# Nanobody swaps against a Thermoactinomycetaceae acyl-CoA thioester hydrolase

The target was an acyl-CoA thioester hydrolase from Thermoactinomycetaceae, or possibly one domain of it.

Target sequence: MPLVTTLQVRFNECDALGHVNNAVYYTYMETARTELFRMLDPDLDINNWKLIVASTSCEYKAQASFAQWLRITTEIERIGNSSFTVLHRITDRDSGKLIAVGRAVLVHFDYREQRSRPLTPEMRRTLETLLTSAEE

Starting nanobody, numbered sequentially along the chain: EVQLVESGGGLVQPGGSLRLSCTASGMDFDSSGMGWYRQAPGNQRELAATIFLDGRTYYADSVKGRFTISRDKNTVYLQMNSLKPEDTAVYYCHLQIIDAGDEEYDYWGQGTQVTVSS

Modelled complex:
Amino acid sequence: MPLVTTLQVRFNECDALGHVNNAVYYTYMETARTELFRMLDPDLDINNWKLIVASTSCEYKAQASFAQWLRITTEIERIGNSSFTVLHRITDRDSGKLIAVGRAVLVHFDYREQRSRPLTPEMRRTLETLLTSAEE
Amino acid sequence: EVQLVESGGGLVQPGGSLRLSCTASGMDFDSSGMGWYRQAPGNQRELAATIFLDGRTYYADSVKGRFTISRDKNTVYLQMNSLKPEDTAVYYCHLQIIDAGDEEYDYWGQGTQVTVSS
């Protein structure tokens, strides 16, 4: 079952043509990942934060405009030894039109030692509940 | 090919300030983190500060409150204030990439000397 976030495009997120600036889609995806982080660490303890974002990418399929309602799904595409890939699909809430597809690679990370650590069994169980069905 | 170009080192009096910069080139800059390590003579290389892709920072206890790391795209800066003789070291720019296949890549600059003495 994917996680779902709904938000409305704000005026200051658009360029002079009224379209969402490409960089803003990363902010939308970051907002959507908060619920995933809450499942992995219910306290959201920034001082003991265990994950880093290793990479992000976004493929733009259609434009979004001021006041448009967007629906963002969050799923897990891949689970590795110390990392996992989060898949976001951004659609128009009302029509279902695909707007953007984004990915983030997240890593279980020891900030003091500056190295990755294996995902815990508990982390794996949580991530597995969000795996994409048969799609890549 | 990834290249790291450092600048800003030099000689400064105790209590002074320096600003280091490091620019990464030769790849897409979706890096896991950029930062600075330092190595004083006879010591192991140690972390000073790191800034991650999402803007979060980490500082070694020895520099916390005196050093500030920041990042603008492919360039990382280290503002070093209230410098002490103990901060004398070669400072190395560091770039860490962890890809989707759990591969870790570490890239190092050539180093820039920081000397704090009267």

All structures and binding changes described here were computed predictions, and none was measured.

## D99G

Set against the running best, at this point the starting nanobody, the D99G mutant was predicted to bind less well. Asp99 in CDR3 had only grazed the target's Val105, and the mutant could not be placed on the target with confidence. So faint a contact hardly explained the loss, though glycine's flexibility may have loosened the loop.

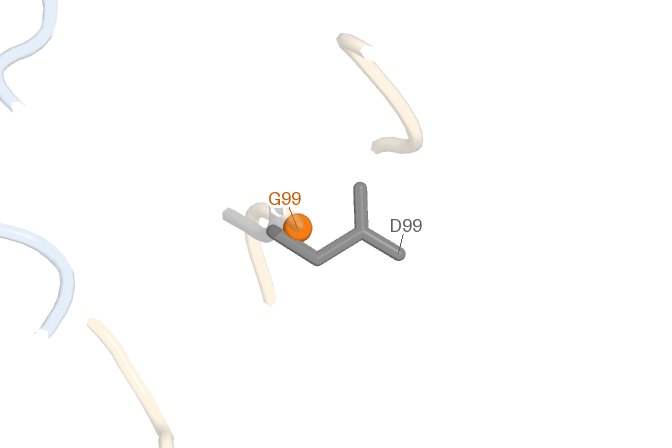
D99G in close-up, with the old side chain gray and the new one orange; target residues, blue in other views, are too distant to be drawn. Only one of the repeated predictions is pictured each time, with dashes for its possible hydrogen bonds; the text follows the consensus of the predictions, so the two can differ.

## E104Y

As far as predicted binding went, E104Y was highly detrimental. Glu104 in CDR3 had hydrogen-bonded to both the backbone and the side chain of the target's Ser116. No reliable pose emerged with tyrosine, whose bulky ring probably could not reproduce the bonding geometry of a carboxylate on a flexible arm.

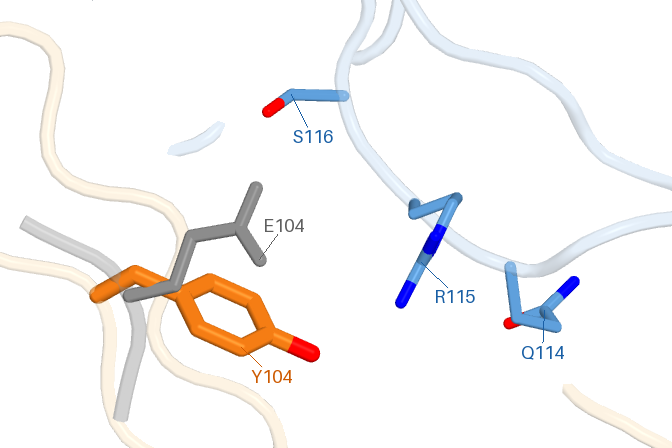
E104Y laid onto the earlier design's pose, with target Gln114, Arg115 and Ser116.

## F52M

The computed call on F52M was much weaker binding than the running best. Phe52 in CDR2 had rested against a hydrophobic patch formed by the target's Ile52, Phe109 and Tyr111. The mutant's placement was uncertain. Methionine is also hydrophobic, but it is flexible and has no flat face, which suggested that shape mattered on this partly aromatic surface.

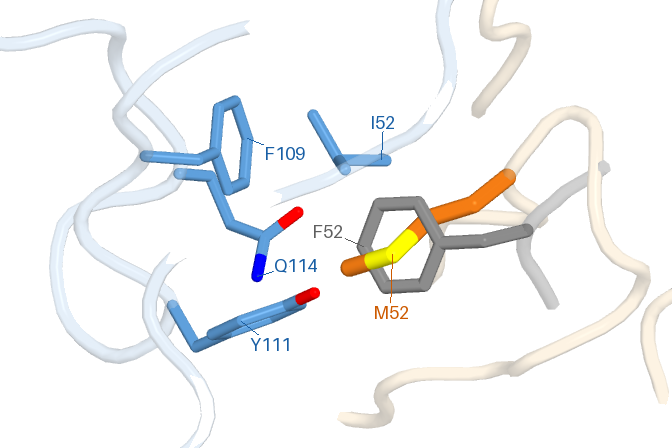
F52M beside target Ile52, Phe109, Tyr111 and Gln114.

## D54E

The modelled interaction with the target suffered badly with D54E. Asp54 in CDR2 had made only glancing contact with the target's Glu30 and Val53, and the mutant had no dependable pose. These contacts left the size of the loss unexplained. The longer side chain might have brought its negative charge nearer Glu30, or disturbed the CDR2 turn.

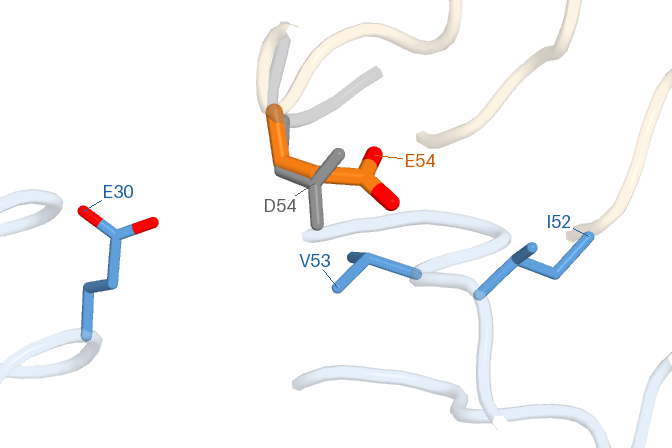
D54E overlaid on the earlier design's pose, near target Glu30, Ile52 and Val53.

## I98P

Predicted binding after I98P was far weaker. Ile98 in CDR3 had lain against Val107 and Phe109, nonpolar residues on a target strand, and the mutant did not settle into a trustworthy pose. Proline has less reach, restricts the backbone and lacks an amide hydrogen, so it may have cost both the packing and the loop's shape.

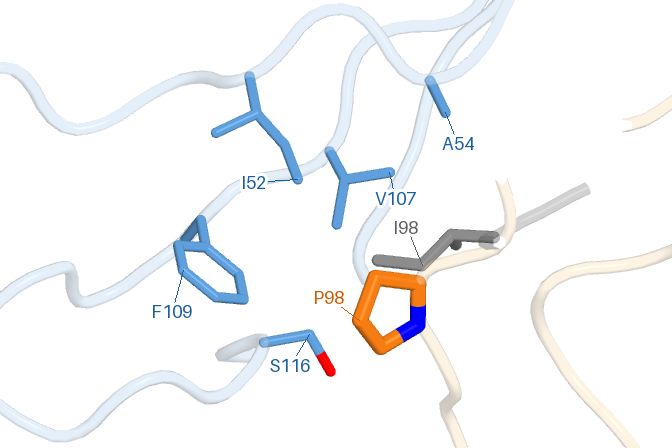
I98P with target Ile52, Ala54, Val107, Phe109 and Ser116.

## F52N

Compared with the running best, the F52N mutant was far inferior in predicted binding. A small polar amide replaced the CDR2 ring that had covered the target's Ile52, Phe109 and Tyr111, and the resulting pose was unreliable. Asparagine would presumably cover little of that patch and give up water with little in return.

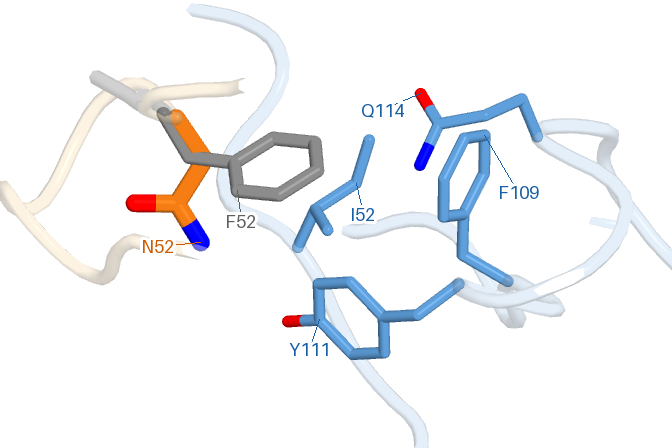
F52N superimposed on the earlier design's pose, with target Ile52, Phe109, Tyr111 and Gln114.

## F52V

For binding the target, F52V was computed to be detrimental. Valine kept this CDR2 position nonpolar, but was probably too short to span the target's Ile52, Phe109 and Tyr111 as the ring had. The loss was smaller than with methionine or asparagine, and without a confident pose the contacts could not say why.

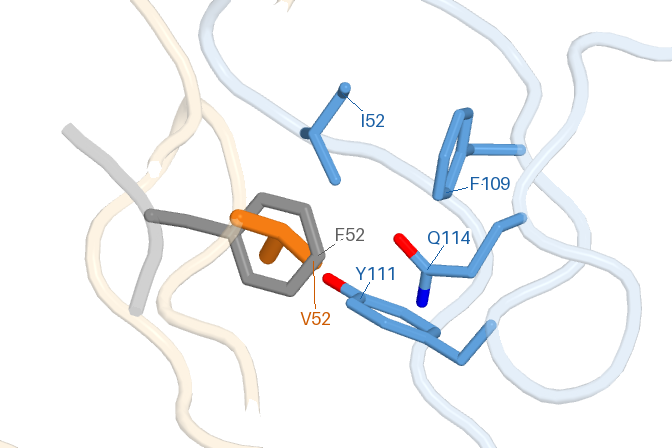
F52V laid onto the earlier design's pose, facing target Ile52, Phe109, Tyr111 and Gln114.

## L53N

L53N was judged to weaken predicted binding relative to the running best. Leu53 in CDR2 had leaned on Val53 and Ser55 along a target strand, whereas the mutant's position was poorly defined. Asparagine is similarly branched but polar, so the leucine's nonpolar surface was probably what suited this spot.

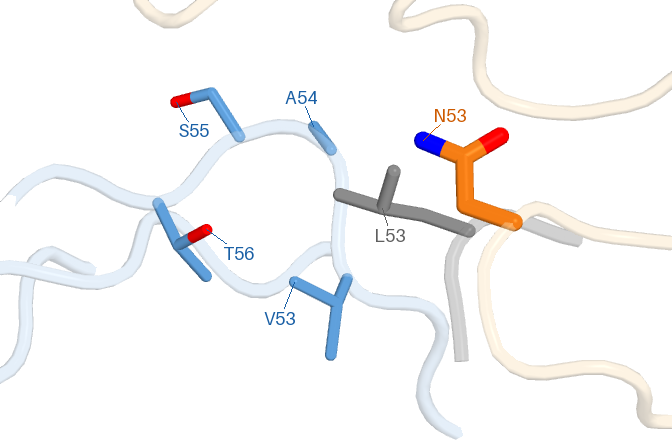
L53N alongside target Val53, Ala54, Ser55 and Thr56.

## A100V

The predicted interaction suffered heavily with A100V. Ala100 in CDR3 had used its backbone to hydrogen-bond with the target's Arg78. Valine has the same backbone atoms, yet the mutant found no convincing pose. Its branched side chain may have crowded the target or bent the loop away from the arginine.

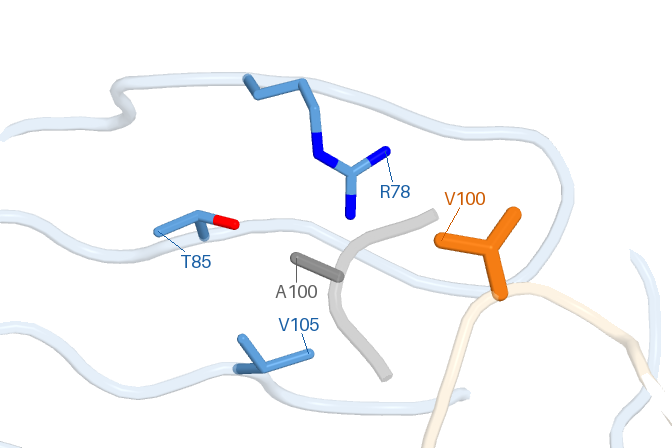
A100V overlaid on the earlier design's pose, with target Arg78, Thr85 and Val105.

## F52I

Binding after F52I was expected to be weaker. The CDR2 phenylalanine's contacts with the target's Ile52, Phe109 and Tyr111 again gave way to an uncertain pose. Isoleucine is larger than valine and strongly hydrophobic, but it fared similarly, adding to the impression that nonpolar bulk could not stand in for the ring.

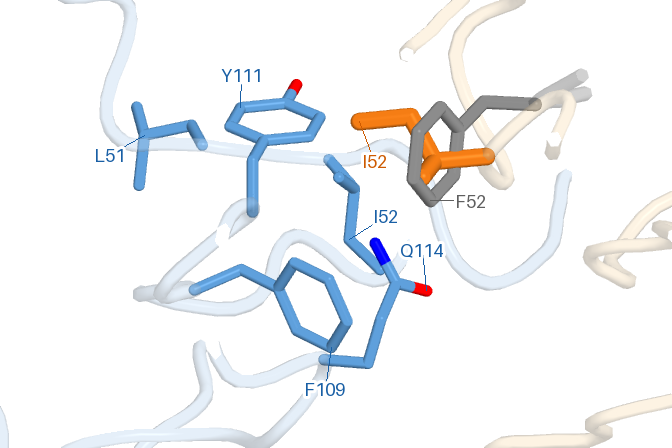
F52I superimposed on the earlier design's pose, near target Leu51, Ile52, Phe109, Tyr111 and Gln114.

## S32N

Against the running best, the S32N mutant proved much poorer in modelled binding. Ser32 in CDR1 had nestled against the target's Ala54, and no secure placement was found with asparagine. Both side chains are polar, so the likelier problem was that the larger amide did not fit so close to the strand.

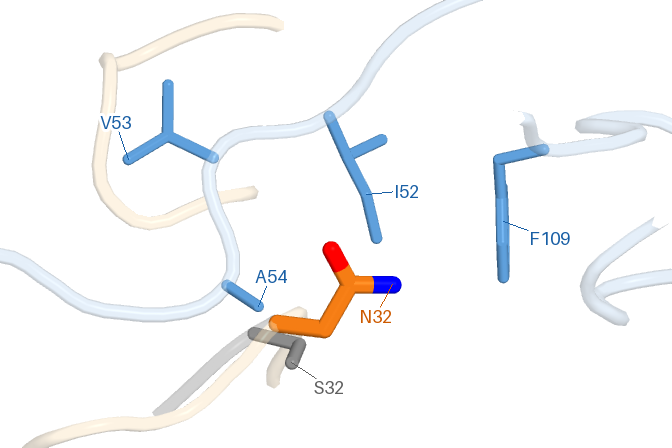
S32N laid onto the earlier design's pose, with target Ile52, Val53, Ala54 and Phe109.

## L53A

In terms of predicted binding, L53A was harmful. The swap cut the CDR2 side chain that had touched the target's Val53 and Ser55 back to a methyl group, and left the pose in doubt. Taken with L53N, this suggested that the position needed reach as well as nonpolar character.

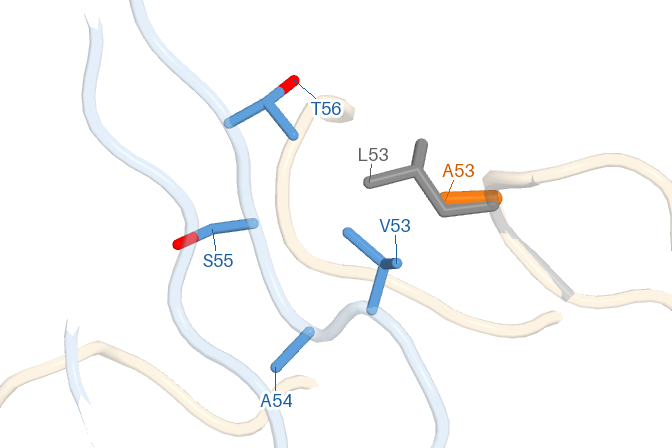
L53A overlaid on the earlier design's pose, beside target Val53, Ala54, Ser55 and Thr56.

## Q96R

The computed call on Q96R was greatly improved binding, and this mutant became the running best. Gln96 in CDR3 had packed against the target's Phe109 and hydrogen-bonded to the backbone of Gln114. Arg96 kept the Phe109 contact and bonded to the Gln114 side chain. Arginine probably suited the site because its long stem can lie along a ring while its tip donates hydrogen bonds.

Contacts also appeared elsewhere. The binder's Ser32 and Arg56 hydrogen-bonded to the backbones of target Ala54 and Ile46, respectively, and its Tyr58 met target Arg112. Part of the gain may therefore have come from better seating of the whole nanobody.

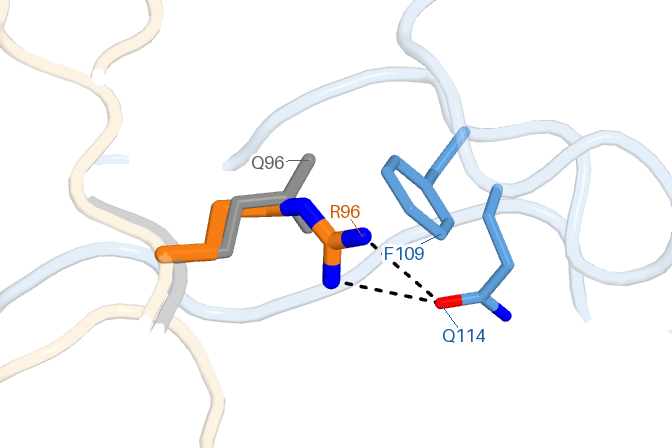
Q96R with target Phe109 and Gln114.

## D102A

With D102A added to the Q96R design, the modelled interaction suffered severely. Asp102 in CDR3 had hydrogen-bonded to the backbones of the target's Asn81 and Ser83 and to the Ser83 side chain. The mutant could not be positioned reliably. Alanine's methyl group cannot accept hydrogen bonds, so the swap probably removed an anchor where the target's loop meets a strand.

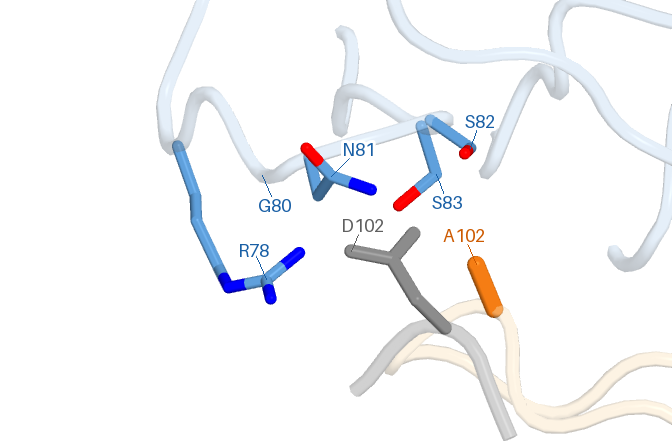
D102A near target Arg78, Gly80, Asn81, Ser82 and Ser83.

## S31A

Predicted binding after S31A was stronger than with Q96R alone, and Q96R+S31A became the running best. Ser31 in CDR1 had only brushed the target's Ala54, and Ala31 made no consistent contact with the target. The contacts did not account for the gain, though an indirect effect on the shape of CDR1 was possible.

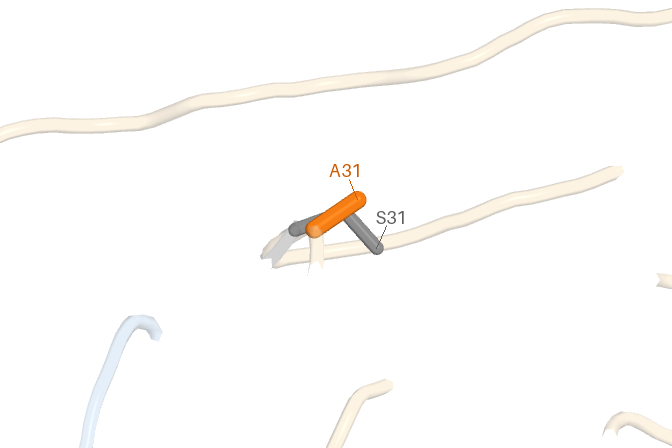
S31A in close-up, with no target residue near enough to be drawn.

## F52W

Set against the running best, Q96R+S31A, the mutant adding F52W was predicted to be the poorer binder. Unlike the other replacements at this CDR2 position, tryptophan held a defined pose and still packed against the target's Ile52, Phe109 and Tyr111, although it alone had the help of the two retained swaps. The unchanged partners did not explain the loss. The larger ring may simply have fitted the patch less well.

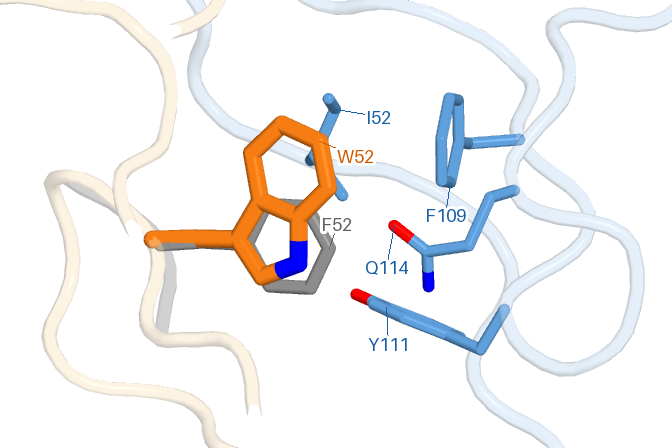
F52W against target Ile52, Phe109, Tyr111 and Gln114.

## Q96R+S31A

The best design overall carried Q96R+S31A and was predicted to bind far better than the starting nanobody, with moderate confidence in its modelled interface.

Final sequence: EVQLVESGGGLVQPGGSLRLSCTASGMDFDASGMGWYRQAPGNQRELAATIFLDGRTYYADSVKGRFTISRDKNTVYLQMNSLKPEDTAVYYCHLRIIDAGDEEYDYWGQGTQVTVSS

In this model, Arg96 hydrogen-bonded to both the backbone and the side chain of the target's Gln114. The binder's Ser32 kept its bond to target Ala54, and Tyr58 still touched target Arg112. The bond from Arg56 to target Ile46 was no longer seen.

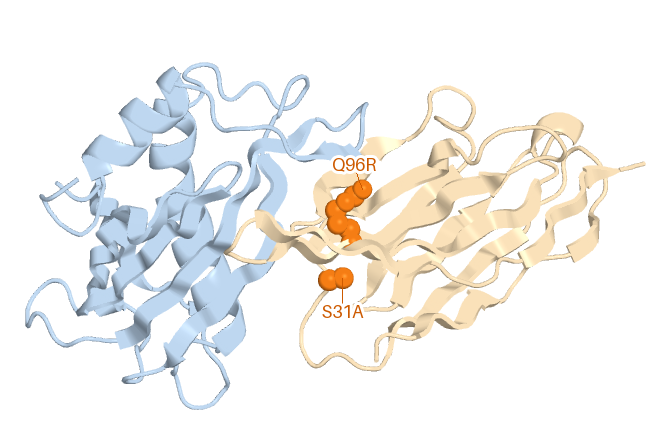
The whole final complex, with the target pale blue, the binder pale orange and the side chains that differ from the start as orange spheres.

## What the predictions favored on this target

The predictions favored close-fitting nonpolar side chains over the target's strands. Binder position 52 did best with phenylalanine against target Ile52, Phe109 and Tyr111, ahead of every aliphatic, polar or larger aromatic replacement tried. Leucine at 53 suited target Val53 and Ser55, and isoleucine at 98 suited Val107. The binder's Leu47, Arg56 and Tyr58 added contacts with target Gln114, Trp49 and Tyr111, respectively, but were never varied.

Around this patch, the models favored well-placed hydrogen bonds. Arginine at binder position 96, reaching across target Phe109 to Gln114, gave the largest predicted gain. The short acid Asp102 suited target Asn81 and Ser83, and the longer Glu104 suited Ser116. Small residues were preferred where the chains came close: Ser32 beside target Ala54, and Ala100 beside target Arg78.

The swaps to avoid, on these predictions, were those that enlarged positions 32 or 100, removed the acids at 102 or 104, shortened position 53 or made it polar, or put proline at 98. Faint contact did not make a position safe to change: the models favored keeping Asp54 and Asp99, yet preferred alanine to serine at 31.